The surface covered by this 91-residue minibinder is a patchwork of loops and helices on the beta-lactamase hydrolase-like protein phosphatase-like domain-containing protein. It comprises a glycine-containing loop bearing an arginine, a basic site where another loop runs into a helix, and a helical stretch with two histidines.

Target sequence: MDIRKINDRVSVSGQILPSDIETIKQAGFVSIINNRPDGEAPDQPAGAEIAAAAKAAGLGYYEIPMGREGVTPDMVAATRAALEESQGPVFAFCRSGTRSTTLWALSQAGTDSSDEIIDSAARAGYDMSHLAAHLDKPIS

Starting binder sequence: QTLYDRFYDIYDDGDKKALEEFIDEVEEEGLMSELVQEFVKYGPAAAFMAVHFLNFLKKSDKKKFQKLKKEVKEELKKDPELAKILEKYLD

The binder's first helix meets the target loop around R68 and the basic site formed by target R95 and R99. Its fourth helix lies against target V71, T102, H130 and L131, and its sixth reaches target A133. All structures here, and all shifts in binding, come from computation and not from experiment. Each mutant is made from the running best, initially the starting binder, and compared with it.

The first mutant combines Y8→E and N55→T. Binder Y8, in the first helix, rests against target G67 and R68 and hydrogen bonds to R99 and the backbone of M66 and G67. Binder N55, in the fourth, bonds to the backbone of target H130. Predicted affinity is much lower, and the binder cannot be placed reliably. Loss of the aromatic ring is a plausible cause, although the two substitutions cannot be separated.

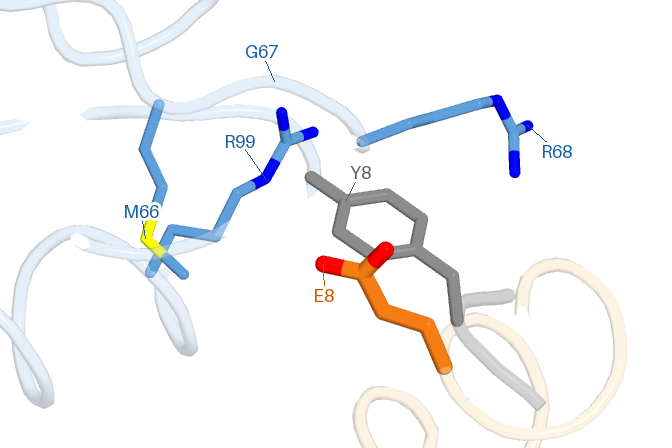
Y8→E laid onto the earlier pose, with the old side chain gray, the new one orange, and target M66, G67, R68 and R99 blue. These views use one predicted model apiece and draw its polar contacts as dashes; the description keeps to bonds found in a majority of the models.

K59→R alters a fourth-helix lysine that only grazes target S129. Predicted affinity is essentially unchanged. The arginine forms a hydrogen bond to S129, but a bond at the edge of an interface may gain little over one to water, and the substitution is not retained.

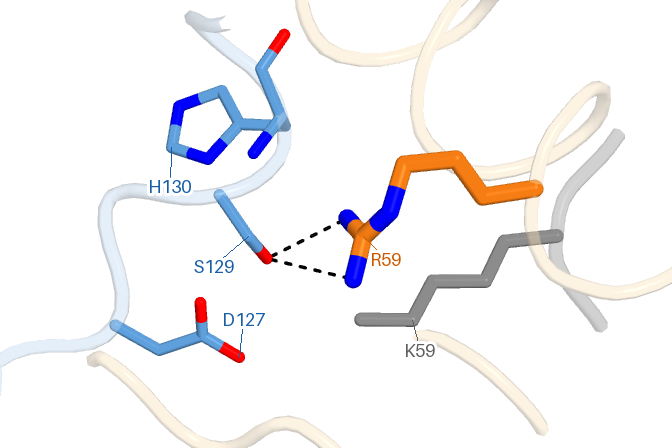
K59→R beside target D127, S129 and H130.

D9→L and F48→K are made together. Binder D9, in the first helix, forms a salt bridge with target R68, while binder F48, in the fourth, sits against target V71, T102 and L131. The pair gives far lower predicted affinity and no dependable pose. Placing a charge on a largely nonpolar patch is probably costly, though the removal of the acid could also contribute.

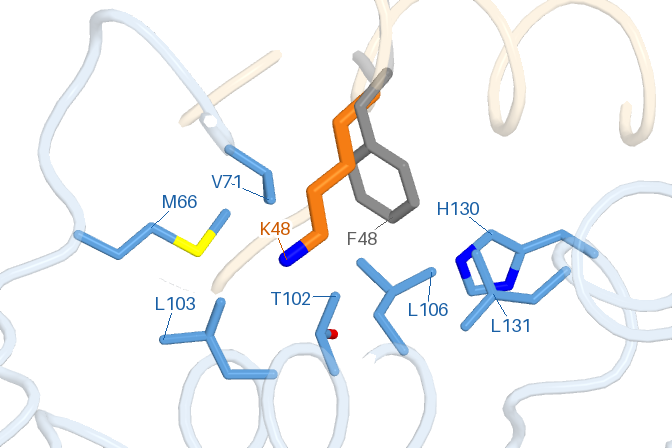
F48→K laid onto the earlier pose, among target residues including M66, V71, T102 and L131.

In V51→E, an acid replaces a fourth-helix valine in marginal contact with target H130. Predicted affinity stays about level, so valine remains. The glutamate reaches target H134 and hydrogen bonds to it, a gain perhaps offset by the cost of stripping water from the carboxylate.

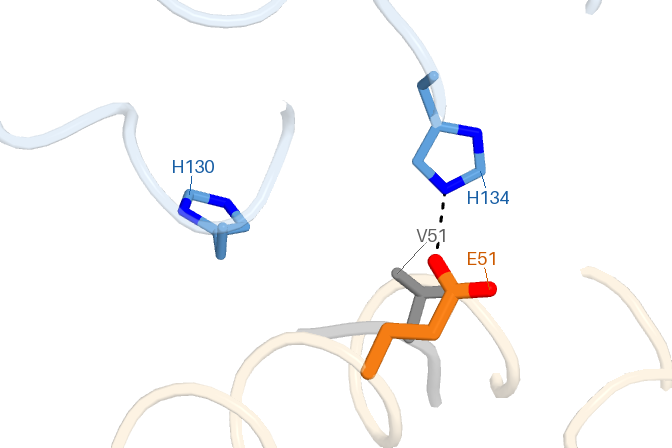
V51→E with target H130 and H134.

The neighbouring binder residue, which leans on target H130, is changed by H52→D. Here predicted affinity is lower. The modelled complex is too uncertain for new contacts to be assigned, but a short, charged aspartate is probably a poor substitute for the broad face of a histidine ring.

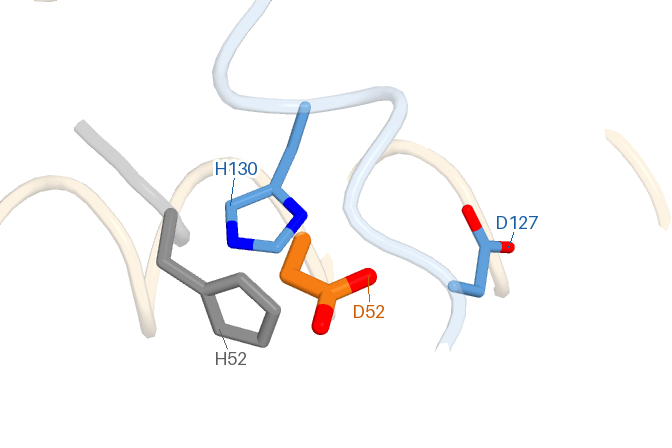
H52→D near target D127 and H130.

A45→P falls in the fourth helix, where alanine skims the target loop from E69 to T72. Predicted affinity is much higher, and this mutant becomes the running best. The proline fits against target G70 and T72, and a main-chain hydrogen bond links it to target V71. Proline has no amide hydrogen to donate, so its carbonyl must be the acceptor. The ring probably supplies nonpolar contact while holding the backbone in a shape that suits the loop.

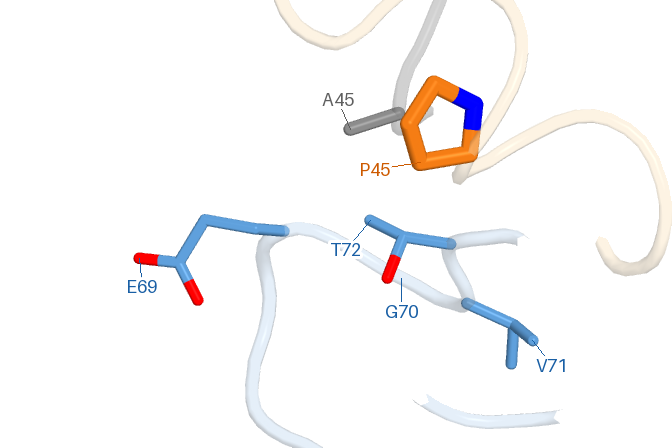
A45→P alongside target E69, G70, V71 and T72.

The next mutant carries Y8→D and D12→S, both in the first helix. Binder Y8 lies along target M66 to R68, and binder D12 forms salt bridges with target R95 and R99 as well as backbone hydrogen bonds with S96 and T98. Predicted affinity is far lower, with no trustworthy placement of the binder. Two attachment points are probably weakened at once, and their shares in the loss are unknown.

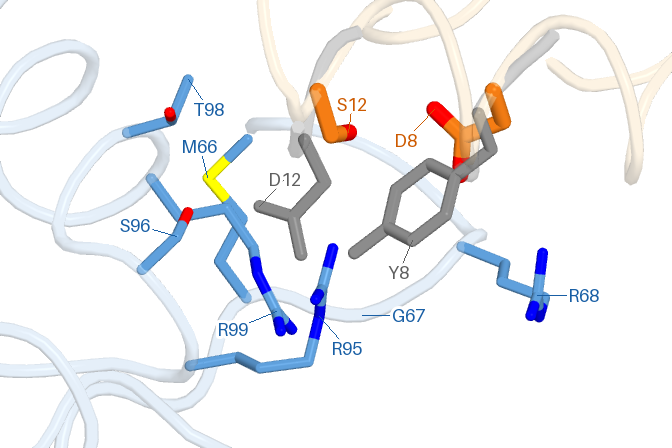
Y8→D and D12→S laid onto the earlier pose, with target M66 to R68, R95, S96, T98 and R99.

D12→W changes only the aspartate that bridges target R95 and R99. This too leaves predicted affinity much lower. No reliable pose emerges, but tryptophan cannot balance the charge of the arginines, and its bulk may be hard to accommodate there.

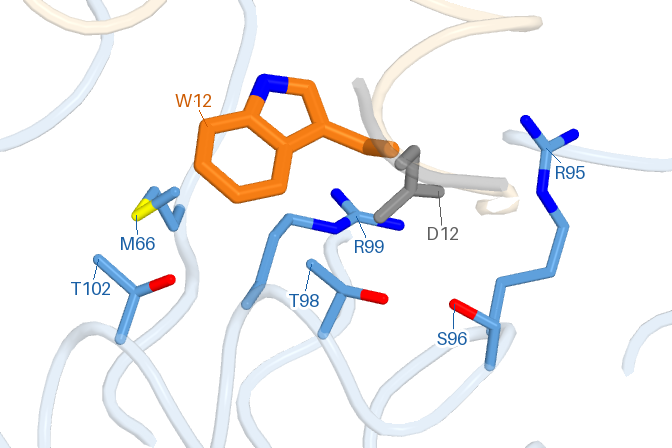
D12→W amid target residues including R95, S96, T98 and R99.

M49→L replaces a fourth-helix methionine that just brushes target R68. The mutant has higher predicted affinity and is carried forward. Leucine makes no persistent contact with the target, although binder V51 now meets target H134. The effect may be indirect, with the less flexible side chain steadying the helix, but the contacts alone do not establish this.

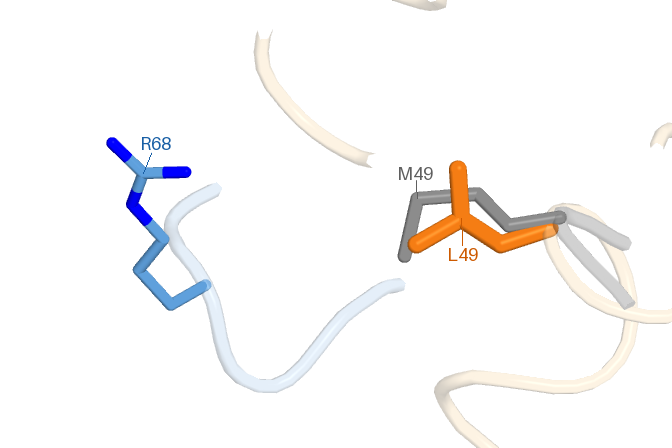
M49→L with target R68.

Y4→Q acts on a first-helix tyrosine that hydrogen bonds to the backbone of target R68. Predicted affinity drops far below that of the running best. Glutamine scarcely reaches R68, and contacts are lost between binder F48 and target T102 and between binder V51 and target H134. Gains at binder Y8 and N55 do not compensate, which suggests that the tyrosine helps to seat the whole binder.

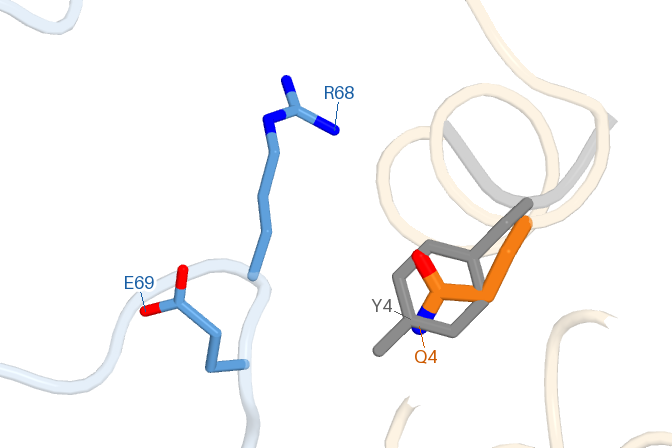
Y4→Q next to target R68 and E69.

V51→I adds a carbon to the binder valine that now touches target H130 and H134. Predicted affinity is higher, and isoleucine joins the running best. It keeps the contact with H130 but not H134, while binder N55 settles against target H130. Since glutamate made no difference here in an earlier background, a better nonpolar fit seems more useful than simply reaching further.

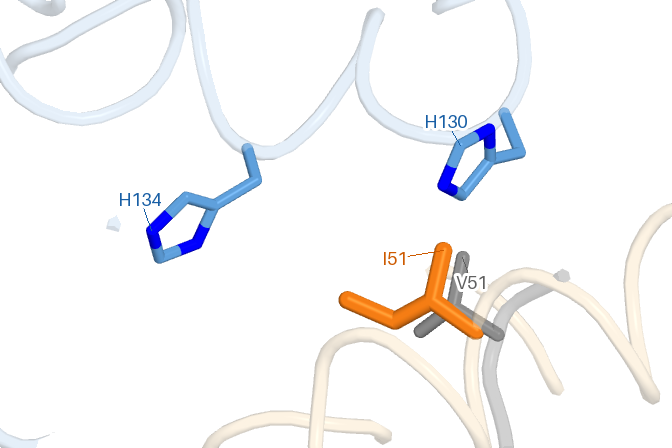
V51→I beside target H130 and H134.

In the sixth helix, Y89→K replaces a tyrosine that covers target A133 and bonds to the backbone of target H134. The result is lower predicted affinity. Lysine finds no lasting partner, and binder N55 loses its contact with target H130, despite added contacts along the first helix. A rigid ring appears to suit this surface better than a flexible, charged chain.

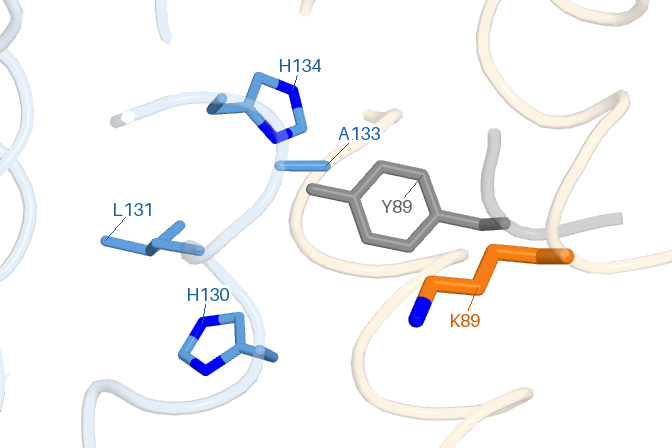
Y89→K with target H130, L131, A133 and H134.

Y8→F removes the hydroxyl from the binder tyrosine that bonds to the backbone of target M66 and G67 and lies against G67, R68 and R99. There is no appreciable change in predicted affinity, and tyrosine stays. Phenylalanine gives up the hydrogen bonds but preserves the packing. Together with the double mutants that put acids here, this suggests that the ring matters more than its hydroxyl.

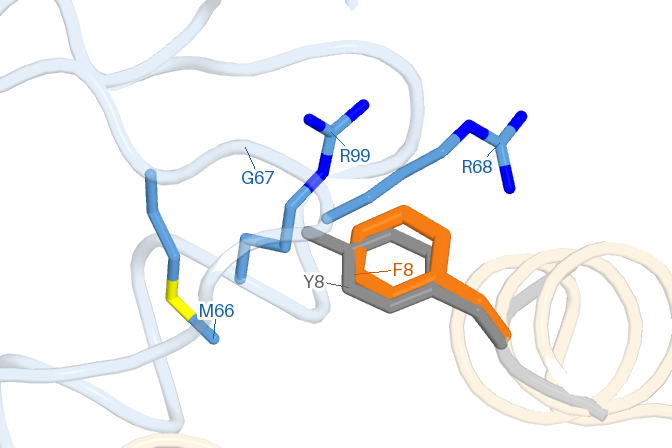
Y8→F against target M66, G67, R68 and R99.

E29→K reverses a charge in the second helix, at a position with no sustained target contact. Predicted affinity is about the same, and the substitution is set aside. The lysine also stays clear of the target, presumably too distant for its charge to matter.

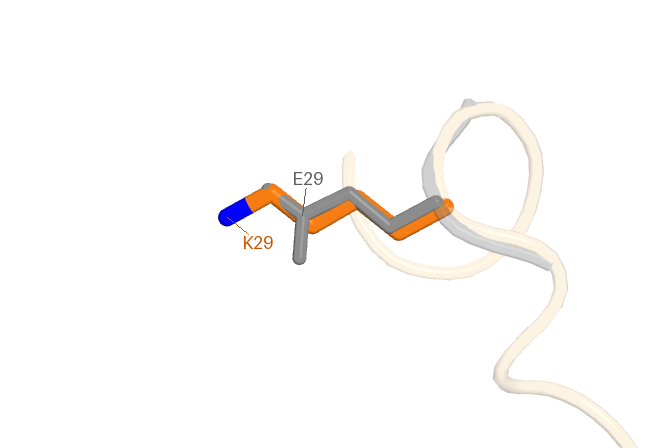
E29→K, with no target residue near enough to be drawn.

D12→L puts a similarly branched but nonpolar side chain in place of the aspartate paired with target R95 and R99. Predicted affinity is much lower. Leucine nestles against target R95, T98 and R99, and the backbone hydrogen bonds persist, but it can form no salt bridges. Those from binder D5 to target R68 and from binder K16 to target D127 also disappear. Filling this site is apparently not enough, and every replacement tried is consistent with a need for negative charge.

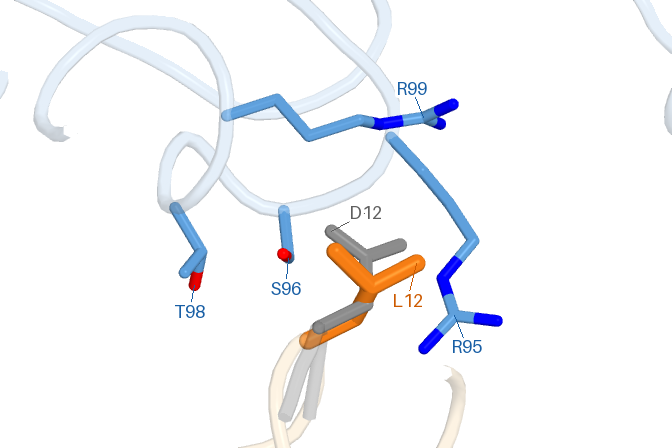
D12→L among target R95, S96, T98 and R99.

Another mutant pairs Y42→K with N55→D. Binder Y42, in the third helix, rests on target E69, and binder N55 on target H130. Predicted affinity is higher, so both substitutions are kept. Binder K42 only grazes target R68, while D55 stays against target H130. Binder I51 gains contact with target L131, binder Y89 bonds to the target H130 backbone, and binder D5 lies against target R68, though binder Y8 loses its packing with target R99. A small adjustment of the pose may be responsible, and neither substitution can be credited alone.

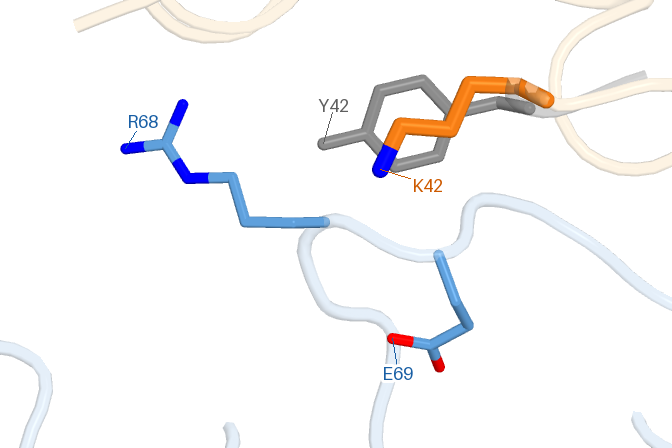
Y42→K near target R68 and E69.

Y4→R exchanges the tyrosine bonded to the backbone of target R68 for another hydrogen-bond donor. This mutant's predicted affinity is far lower. Arginine keeps the bond, but binder Y8 loses its bonds to target M66 and G67, and binder Y11 its bond to target H130. Repulsion from target R68 may contribute, yet neutral glutamine also fared badly, so the missing ring is the likelier common cause.

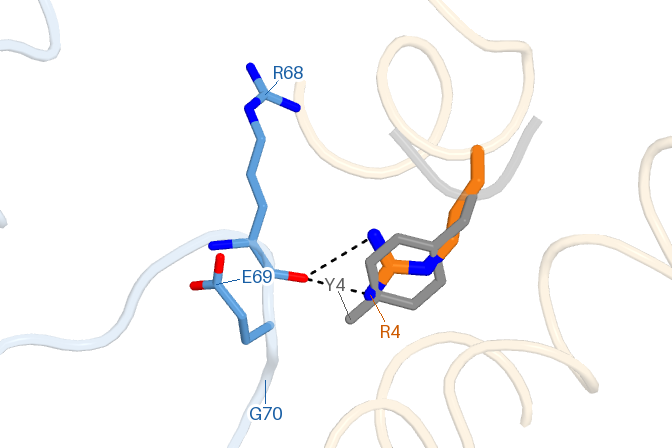
Y4→R with target R68, E69 and G70.

I85→K introduces a charge in the sixth helix, where isoleucine has only a glancing contact with target H134. Predicted affinity hardly moves, and the running best stands. Lysine is just as peripheral, which probably explains the tolerance, even though binder I51 loses contact with target L131.

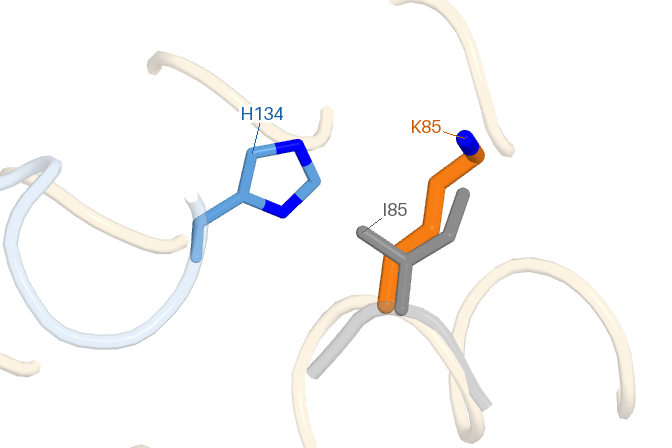
I85→K beside target H134.

The best design overall carries Y42→K, A45→P, M49→L, V51→I and N55→D. Its predicted affinity is much higher than that of the starting binder, and its interface is modelled with confidence.

Final binder sequence: QTLYDRFYDIYDDGDKKALEEFIDEVEEEGLMSELVQEFVKKGPPAAFLAIHFLDFLKKSDKKKFQKLKKEVKEELKKDPELAKILEKYLD

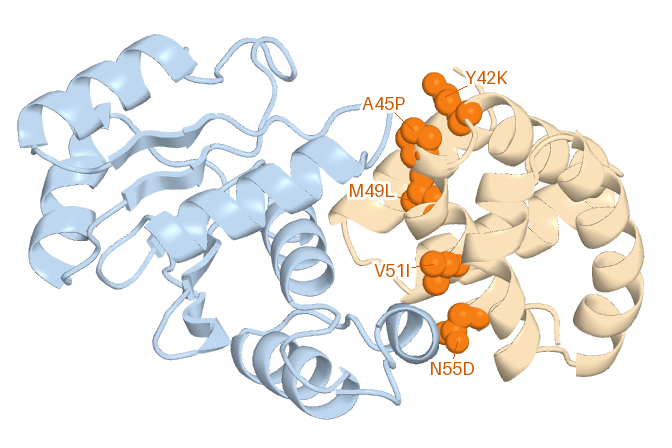
The final complex, with the target pale blue, the binder pale orange and the side chains that differ from the start as orange spheres.

Against this target, the predictions favor a first helix that combines acidic and aromatic side chains. Binder position 12 calls for an aspartate to meet target R95 and R99, with binder D5, D9 and D13 supplying further salt bridges to target R68 and R95. Along the target's R68 loop, tyrosine is preferred at binder position 4, while either tyrosine or phenylalanine serves at position 8.

In the fourth helix, the predictions favor close, largely nonpolar packing: proline at binder position 45 against target G70 to T72, isoleucine at 51 and histidine at 52 against target H130, and probably phenylalanine at 48 beside target V71. Leucine at binder position 49 seems to help indirectly, tyrosine at 89 covers target A133 and H134, and binder K42 and D55 are supported only as a pair. The changes to avoid are removing the charge at binder position 12 and trading interface rings for charged or flexible polar side chains, while new hydrogen bonds or charges at the periphery bring little predicted gain on their own.